# Mutational analysis of a nanobody designed against antibiotic biosynthesis monooxygenase

Target, antibiotic biosynthesis monooxygenase from Actinomycetota: MATSLYARIHARPGHEQAVANLLATLAPAVQSEPGNLAFEPWRETDSAGTFFVYEVYADDEAFAAHLAAPHCEEFNTALAEHVTGGKSELTTLDALLETA

Starting binder, a 121-residue nanobody: QVQLVESGGGSVQAGGSLRLSCAASGVTGPLDIMGWFRQAPGKQREFVAAIIVANGKAYYADSVKGRFTITRDNAKNTMYLQMDSLKPEDTAVYYCNAYELRRGRDYYYYWGQGTQVTVSS

Folding the sequences together gives this model.
């Protein structure tokens, strides 16, 4: 069963570019994970400090491997000082089609 | 009130070994991922190792592969870092960290206070 989620990231005022740079560095590394099926970062058009990432992993084990990967651990550590709440906010998703 | 407490730090000569422990308390369920970071003076905190609790699979930074081994005790929410063939470059404060997935759609990320490792040439 694929693990689908989105992340919301709220940069602190003045930290928007730092968050964008961290995501730009992270994305190729995540997309190279054997178990990653999608990693799609976006910035909201009308809110420069608000970021959204759509992510899909082959299964829960692939998602745990993603979280444990050095690039992800380093990203989460570096992100903490740049964002409100100290971390990204993850929301898991259920497929609406073909499994419902 | 999850707390991570490191122990086992100290001073050792190059080529020597140390074993770090990280004990978790205050958990209401199993931690999902546990790991180690380190920070030398004037440098960024860097990833060292992580272990997935459910299956025991471990990940290492390239600089420590073959020298460091991360393990855990399933019953105690305790993890260990065996550090062999230590080098002066391994001198740092070592921090334990952990992820706890709660409510299926969010996570908590915890840090210990750190333990000093000093490797003399």
């Amino acid at each position: 069963m694929a693990t689908s989620l989105y992340a919301r990231i709220h940069a602190r005022p003045g930290h928007e570019q730092a968050v964008a740079n961290l995501l730009a560095t992270l994305a190729p590394a995540v997309q190279s994970e054997p178990g990653n099926l999608a990693f799609e970062p976006w910035r909201e058009t009308d809110s420069a400090g608000t970021f959204f990432v759509y992510e899909v992993y082959a299964d829960d084990e692939a998602f745990a491997a993603h979280l444990a990967a050095p690039h992800c651990e380093e990203f989460n550590t570096a992100l903490a000082e740049h964002v409100t709440g100290g971390k990204s906010e993850l929301t898991t998703l259920d497929a609406l089609l073909e499994t419902a | 009130q999850v707390q991570l407490v490191e122990s086992g730090g100290g001073s050792v000569q190059a080529g020597g070994s140390l074993r770090l422990s990280c004990a978790a308390s205050g958990v209401t369920g199993p931690l999902d991922i546990m790991g180690w970071f380190r920070q030398a003076p004037g440098k960024q905190r860097e990833f060292v190792a992580a272990i997935i609790v459910a299956n025991g699979k471990a990940y290492y930074a390239d600089s420590v592969k073959g020298r460091f081994t991360i393990t855990r005790d399933n019953a105690k929410n305790t993890m260990y870092l065996q550090m062999d063939s230590l080098k002066p470059e391994d001198t740092a404060v070592y921090y334990c960290n952990a992820y706890e997935l709660r409510r299926g759609r969010d996570y908590y990320y915890y840090w210990g206070q750190g333990t000093q490792v000093t490797v003399s040439s």

The site comprised a helical face of the target, from Asp60 to Glu81, and a neighboring stretch of loop and strand, from Lys87 to Asp94. The nanobody's CDR1, CDR2 and framework rested on the helices, while CDR3 reached across to the strand. Numbering is sequential along each chain. All structures and effects were computed, and none was measured in the laboratory. Each design mutated the running best, initially the starting binder, and was compared with it.

## 1. Ile33Val + Ile52Val + Asp106Asn

Predicted affinity was lower with Ile33Val + Ile52Val + Asp106Asn. The binder's Ile33 (CDR1) and Ile52 (CDR2) had together covered target Ala64, Ala65, Leu67 and Ala68, and Asp106 (CDR3) had formed a salt bridge with target Lys87. Shortening both isoleucines while removing that charge may have cost too much, although no reliable pose emerged.

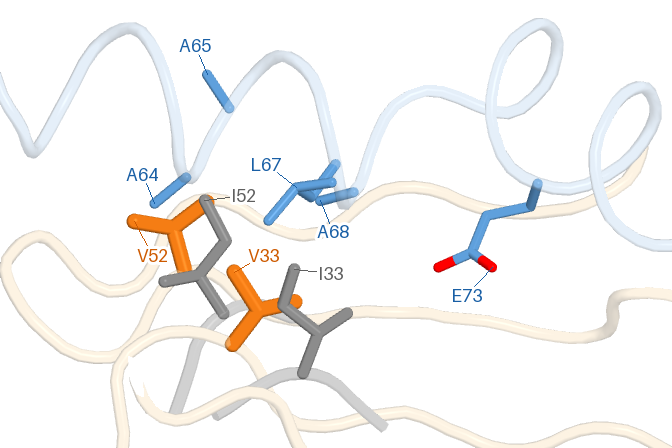
Ile33Val and Ile52Val near target Ala64, Ala65, Leu67 and Ala68, with old side chains gray, new ones orange and target residues blue. Here and below, any dashes link polar atoms that lie close in one sampled model; a bond that most other predictions lack is treated as absent in the text.

## 2. Asp32Asn + Tyr99Lys + Asp106Asn

The calculation strongly disfavored Asp32Asn + Tyr99Lys + Asp106Asn. Asp32 in CDR1 had no stable contact, whereas Tyr99 in CDR3 had lain against target Leu67 and hydrogen-bonded to Asn76. The variant could not be placed with confidence, so its new contacts were unknown.

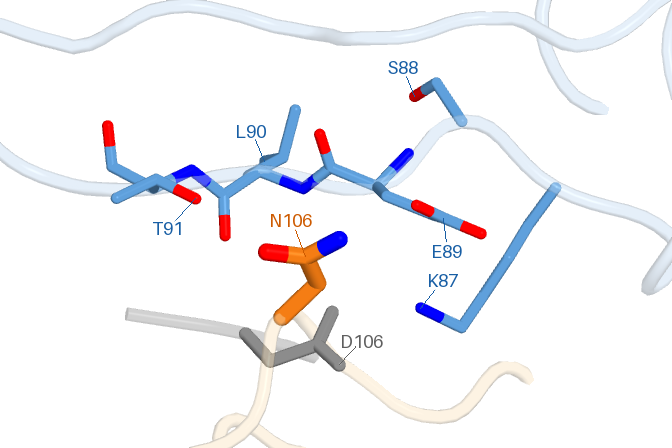
Asp106Asn, overlaid on the earlier pose, beside target residues Lys87 to Thr91.

## 3. Pro30Ser + Asp106Asn

Pro30Ser + Asp106Asn underperformed by a wide margin in silico. Pro30 did not consistently touch the target, but proline restricts the backbone and may have helped shape CDR1. With the pose unresolved, this could not be separated from the loss of the charge facing target Lys87.

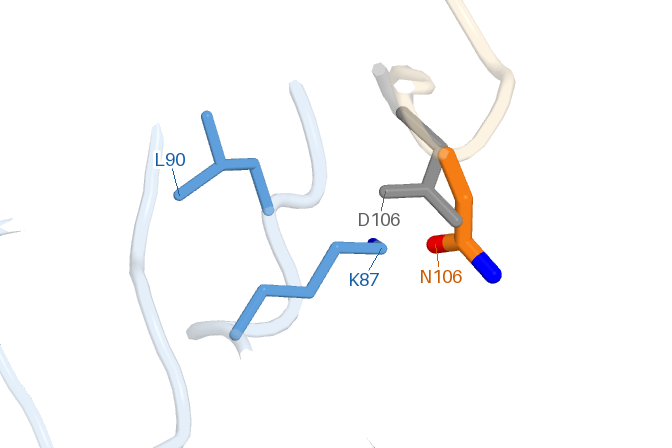
Asp106Asn, superposed on the earlier pose, near target Lys87 and Leu90.

## 4. Ile33Val + Tyr108Leu

The predicted effect of Ile33Val + Tyr108Leu was negative. Valine took a carbon from the side chain resting on target Ala64, Leu67 and Ala68, while Tyr108 in CDR3 had made no lasting contact. The binding geometry was uncertain, and the starting nanobody remained the running best.

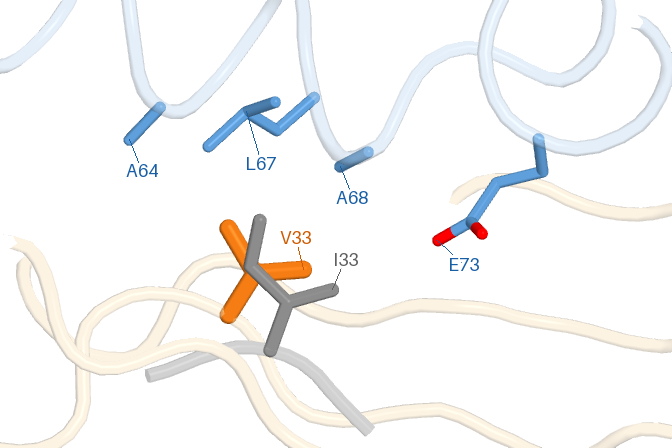
Ile33Val beside target Ala64, Leu67, Ala68 and Glu73.

## 5. Ile52Val + Tyr99Lys + Tyr107Pro

Ile52Val + Tyr99Lys + Tyr107Pro was expected to enhance affinity and became the running best. Lys99 traded the tyrosine's contacts for a salt bridge with target Glu73, and Val52 retained only Ala64. In CDR3, Tyr107 had packed against target Lys87 and Leu90, with a backbone hydrogen bond to the former; Pro107 merely grazed Leu67 and Leu90.

Elsewhere, binder Gln44, Tyr59 and Leu101 gained contacts with target Thr77, Ala69 and Ala64, respectively. The new charge pair and a stiffer CDR3 may have worked together, since Lys99 had also appeared in the disfavored design 2.

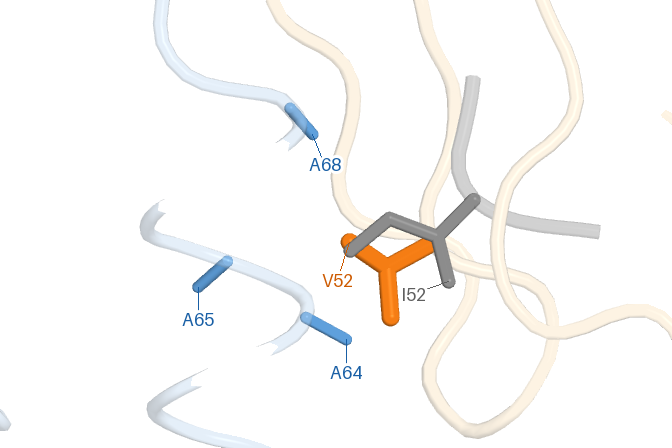
Ile52Val facing target Ala64, Ala65 and Ala68.

## 6. Asn55Asp + Tyr109Glu

Predicted affinity rose again with Asn55Asp + Tyr109Glu, and both mutations were carried forward. The contacts did not explain this. In CDR2, Asp55 replaced a hydrogen bond to target Glu61 with a normally repulsive pairing of like charges, and CDR3 position 109 had no steady partner before or after.

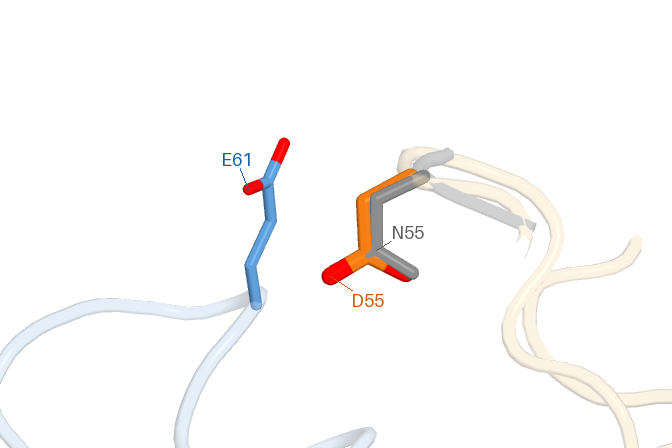
Asn55Asp next to target Glu61.

## 7. Ile33Arg + Gly104Ser

Ile33Arg + Gly104Ser was expected to reduce affinity sharply, and no dependable pose was found. Arginine brought a long, charged side chain to the nonpolar patch around target Leu67. Serine may also have constrained CDR3 where the backbone of Gly104 had hydrogen-bonded to target Thr92.

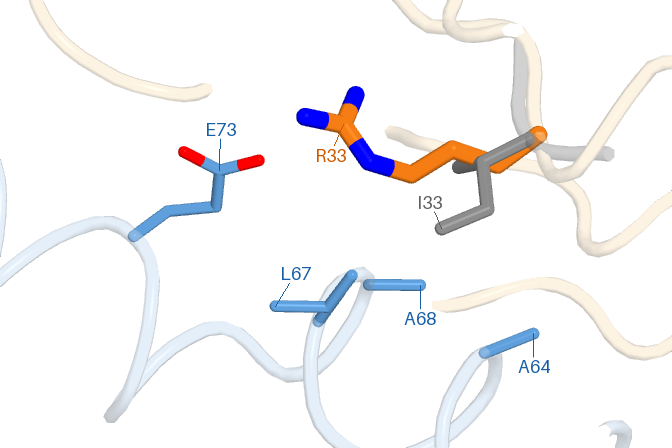
Ile33Arg, laid onto the earlier pose, near target Ala64, Leu67, Ala68 and Glu73.

## 8. Ile33Leu + Ala54Gly + Tyr59Trp

Ile33Leu + Ala54Gly + Tyr59Trp was heavily disfavored by the calculation. In CDR2, Ala54 had touched target Glu61, and Tyr59 had lain across Ala65, Ala68 and Pro70. A lost methyl group, a larger ring and altered branching at position 33 could each have spoiled the fit, but the pose was too uncertain to tell.

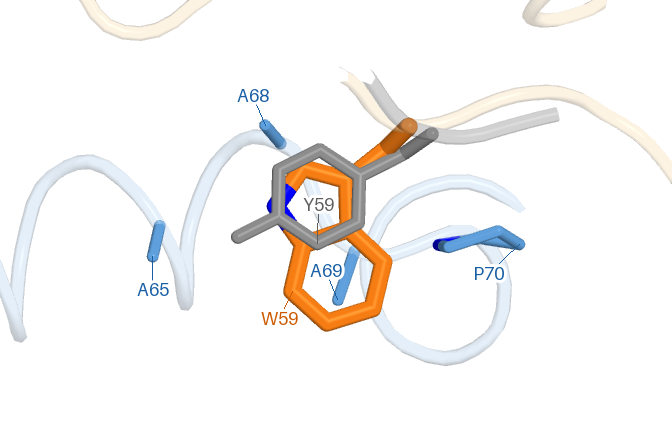
Tyr59Trp beside target Ala65, Ala68, Ala69 and Pro70.

## 9. Ala50Leu + Tyr59His + Asp106Met

With Ala50Leu + Tyr59His + Asp106Met, predicted affinity was far lower and the placement unreliable. Ala50 in CDR2 had sat against target Ala68, possibly leaving little room for leucine, and histidine offered a smaller ring than Tyr59. Methionine could not reproduce Asp106's salt bridge to target Lys87 or its hydrogen bond to the Leu90 backbone.

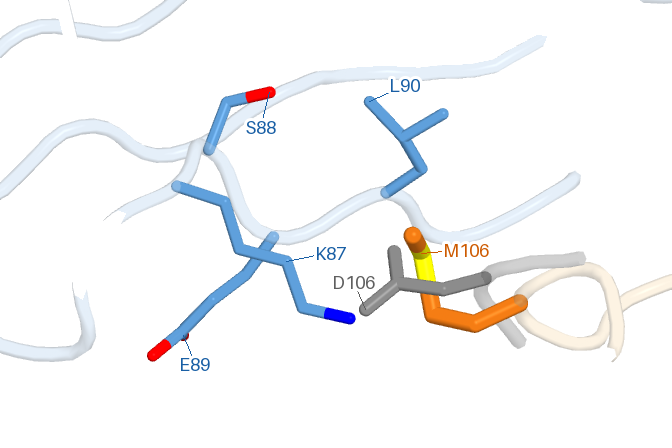
Asp106Met, overlaid on the earlier pose, alongside target Lys87, Ser88, Glu89 and Leu90.

## 10. Ala54Asp + Asp106Phe

The predicted effect of Ala54Asp + Asp106Phe was strongly negative. Asp54 placed another negative charge near target Glu61. Phe106 packed against target Leu90 and formed a backbone hydrogen bond with it, but gave up the Lys87 salt bridge. Binder Leu101 gained a contact with target Leu67, yet the added nonpolar packing apparently failed to offset the polar changes.

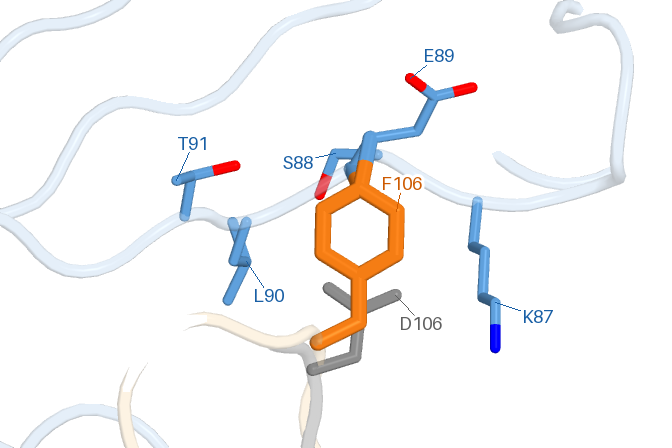
Asp106Phe beside target residues Lys87 to Thr91.

## 11. Arg102Gly + Asp106Glu

Arg102Gly + Asp106Glu greatly underperformed in silico and yielded no trustworthy pose. Arg102 had only brushed target Thr92, but glycine may have loosened CDR3. Glutamate preserved the charge at position 106, although its extra carbon could have misaligned it with target Lys87 and Leu90.

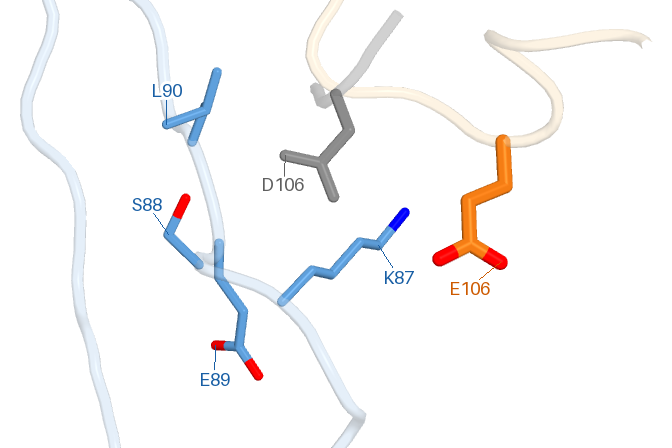
Asp106Glu, superposed on the earlier pose, near target Lys87, Ser88, Glu89 and Leu90.

## 12. Val52Leu + Pro107Trp

Val52Leu + Pro107Trp lowered predicted affinity substantially. Leu52 reached target Ala65 as well as Ala64, and Trp107 packed against Leu67, Asn76 and Leu90. However, binder Ala50 lost its contact with target Ala68, suggesting that the added bulk shifted the nanobody on the helix.

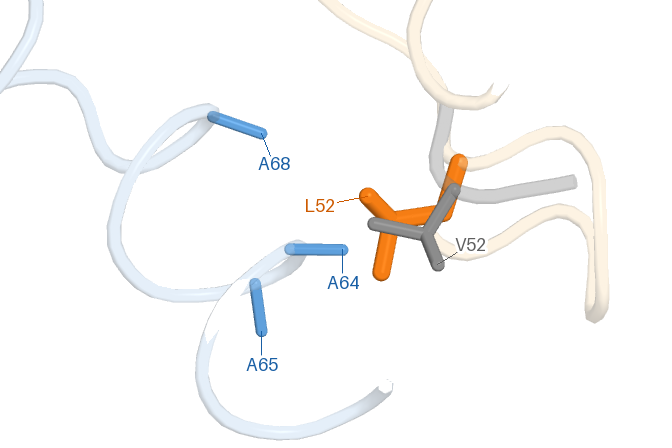
Val52Leu facing target Ala64, Ala65 and Ala68.

## 13. Gly104Ser + Pro107Asp

The calculation weighed heavily against Gly104Ser + Pro107Asp, leaving its pose undetermined. Aspartate put a charge where proline had approached target Leu67 and Leu90, which would be poor partners for it. Replacing both glycine and proline may also have reshaped CDR3.

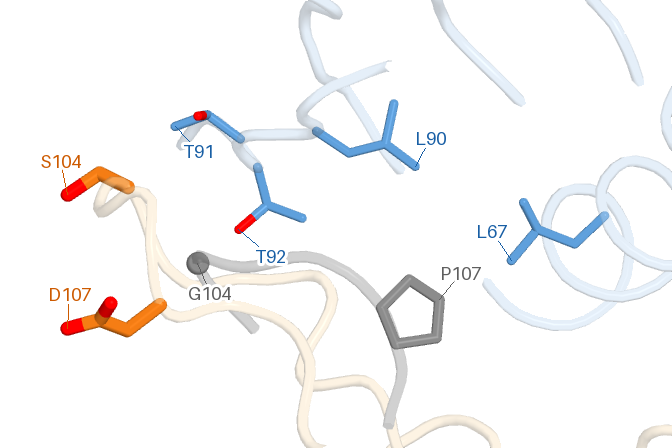
Gly104Ser and Pro107Asp near target Leu67, Leu90, Thr91 and Thr92.

## 14. Gly104Thr + Pro107Phe

Predicted affinity was lower for Gly104Thr + Pro107Phe. Thr104 kept the backbone hydrogen bond to target Thr92, binder Arg103 added another, and Phe107 rested on target Leu67. These contacts did not account for the decline, which may instead have reflected the loop's conformational preferences.

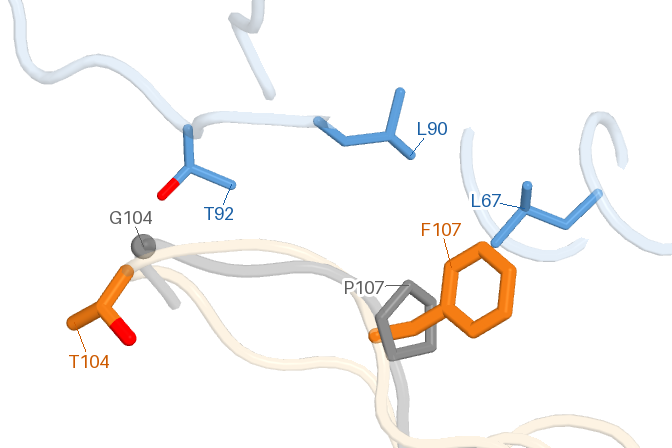
Gly104Thr and Pro107Phe beside target Leu67, Leu90 and Thr92.

## 15. Ile33Val + Asp106Asn

Ile33Val + Asp106Asn outperformed the running best in silico and replaced it. Val33 kept target Ala64 and Ala68 but released Leu67, which binder Lys99 now touched. Asn106 lost the Lys87 salt bridge, instead hydrogen-bonding to the target backbone at Ser88 and Leu90 and packing against Leu90. Its amide, which both donates and accepts hydrogen bonds, plausibly suited this exposed backbone. Binder Val52 and Leu101 also gained target Ala65 and Asp60, respectively.

Both mutations, together with Ile52Val, had been disfavored in design 1, so their value apparently depended on the other changes adopted since.

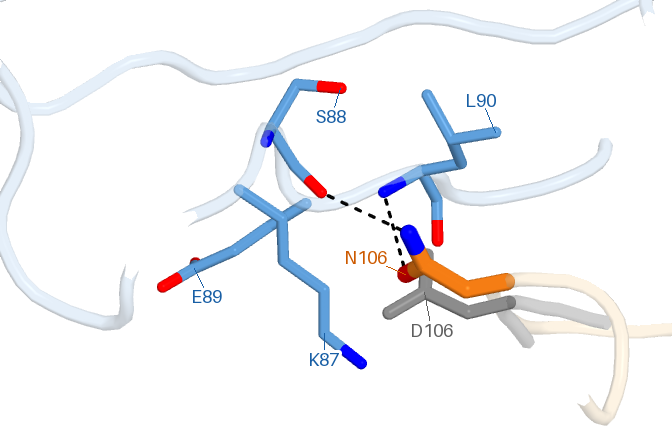
Asp106Asn alongside target Lys87, Ser88, Glu89 and Leu90.

## 16. Ala50Val + Lys99Tyr + Arg103Ser

Ala50Val + Lys99Tyr + Arg103Ser was expected to reduce affinity severely. It removed the charges that paired binder Lys99 with target Glu73 and binder Arg103 with target Asp94, and enlarged the residue facing Ala68. Any of these could have contributed, and no credible pose was available to distinguish them.

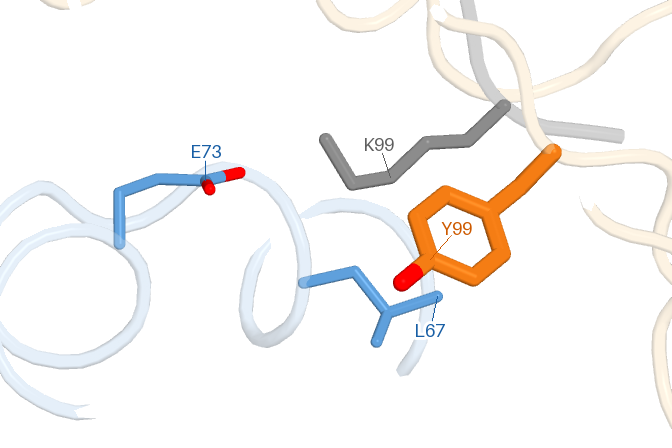
Lys99Tyr near target Leu67 and Glu73.

## 17. Asp32Asn + Asp55Asn

Asp32Asn + Asp55Asn left predicted affinity essentially unchanged and was not retained. Position 32 skimmed target Ala64 either way, while Asn55 recovered the hydrogen bond to target Glu61. Unless the mutations cancelled each other, the charge at position 55 mattered little here.

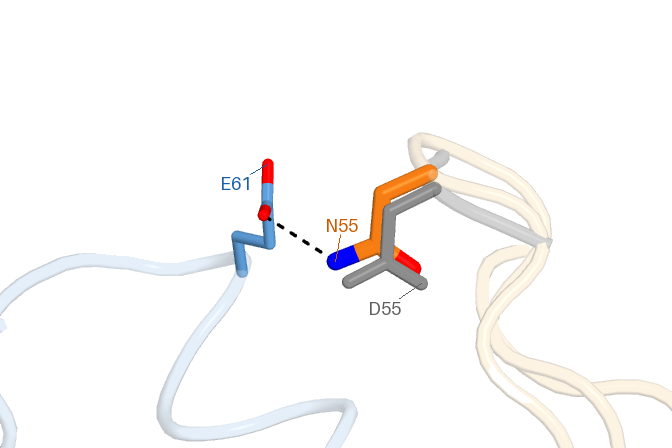
Asp55Asn next to target Glu61.

## 18. Arg103Asn + Pro107Ile

Predicted affinity fell steeply with Arg103Asn + Pro107Ile. Asn103 lost the salt bridge to target Asp94 and scarcely reached Asp60. Ile107 packed against target Phe63, Leu67 and Leu90, but binder Leu101 moved from Asp60 to Ala64 and Leu67, and Asn106 lost its hydrogen bonds to the target backbone. CDR3 seemed to have gained nonpolar contact at the expense of its polar anchors.

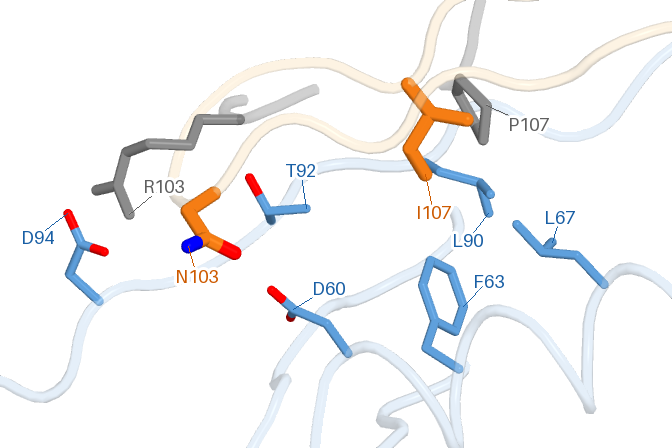
Pro107Ile and Arg103Asn among target Asp60, Phe63, Leu67, Leu90, Thr92 and Asp94.

## 19. Ala54Phe + Lys99Arg

Ala54Phe + Lys99Arg was disfavored by the calculation. Phe54 still touched target Glu61, and Arg99 kept the Glu73 salt bridge while hydrogen-bonding to the Leu67 backbone. However, binder Phe37 lost target Glu73, Val52 lost Ala65, and Asp55 no longer held its charge near Glu61. The larger side chains may have displaced their neighbors.

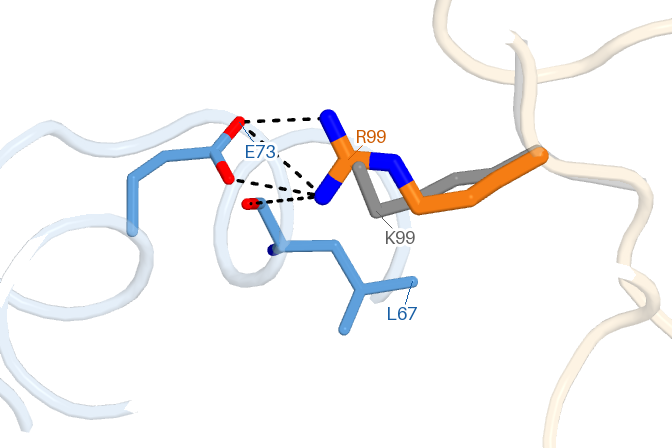
Lys99Arg beside target Leu67 and Glu73.

## What the predictions favored at this site

Design 15 was the best overall, with a confidently modelled interface and far higher predicted affinity than the starting nanobody. It carried Ile33Val + Ile52Val + Asn55Asp + Tyr99Lys + Asp106Asn + Tyr107Pro + Tyr109Glu.

Final sequence: QVQLVESGGGSVQAGGSLRLSCAASGVTGPLDVMGWFRQAPGKQREFVAAIVVADGKAYYADSVKGRFTITRDNAKNTMYLQMDSLKPEDTAVYYCNAKELRRGRNPYEYWGQGTQVTVSS

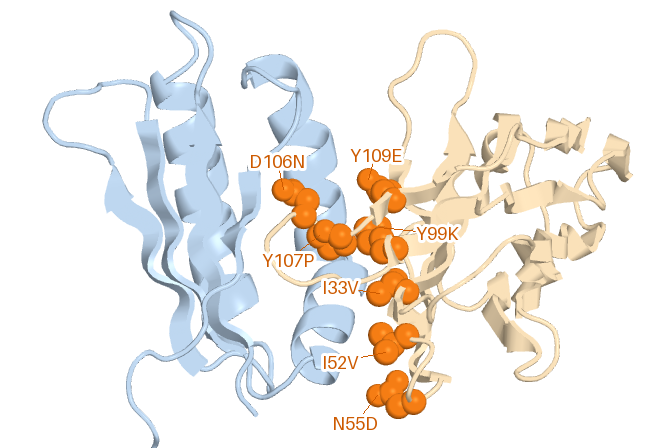
The final complex, with the target pale blue, the binder pale orange and side chains that differ from the start as orange spheres.

Because mutations were always combined, individual preferences remained inferences. On the target's alanine-rich helix, the predictions favored compact nonpolar residues at binder positions 33, 50 and 52, with Ala54 beside target Glu61. Binder Tyr59 covered target Ala68 to Pro70, while framework Phe37, Phe47 and Gln44 extended the interface over Glu73 and Thr77.

In CDR3, the predictions favored positive charges at Lys99 and Arg103, opposite target Glu73 and Asp94, and nonpolar Leu101 against target Phe63. Binder Gly104 and Asn106 supplied hydrogen bonds to the target backbone at Ser88, Leu90 and Thr92, with Pro107 perhaps holding the loop in shape. The changes to avoid were those recurring in disfavored designs: added bulk against the helix, loss of the Arg103 charge, long or hydrophobic side chains at position 106, and replacement of Gly104 or Pro107, even when it brought more contact.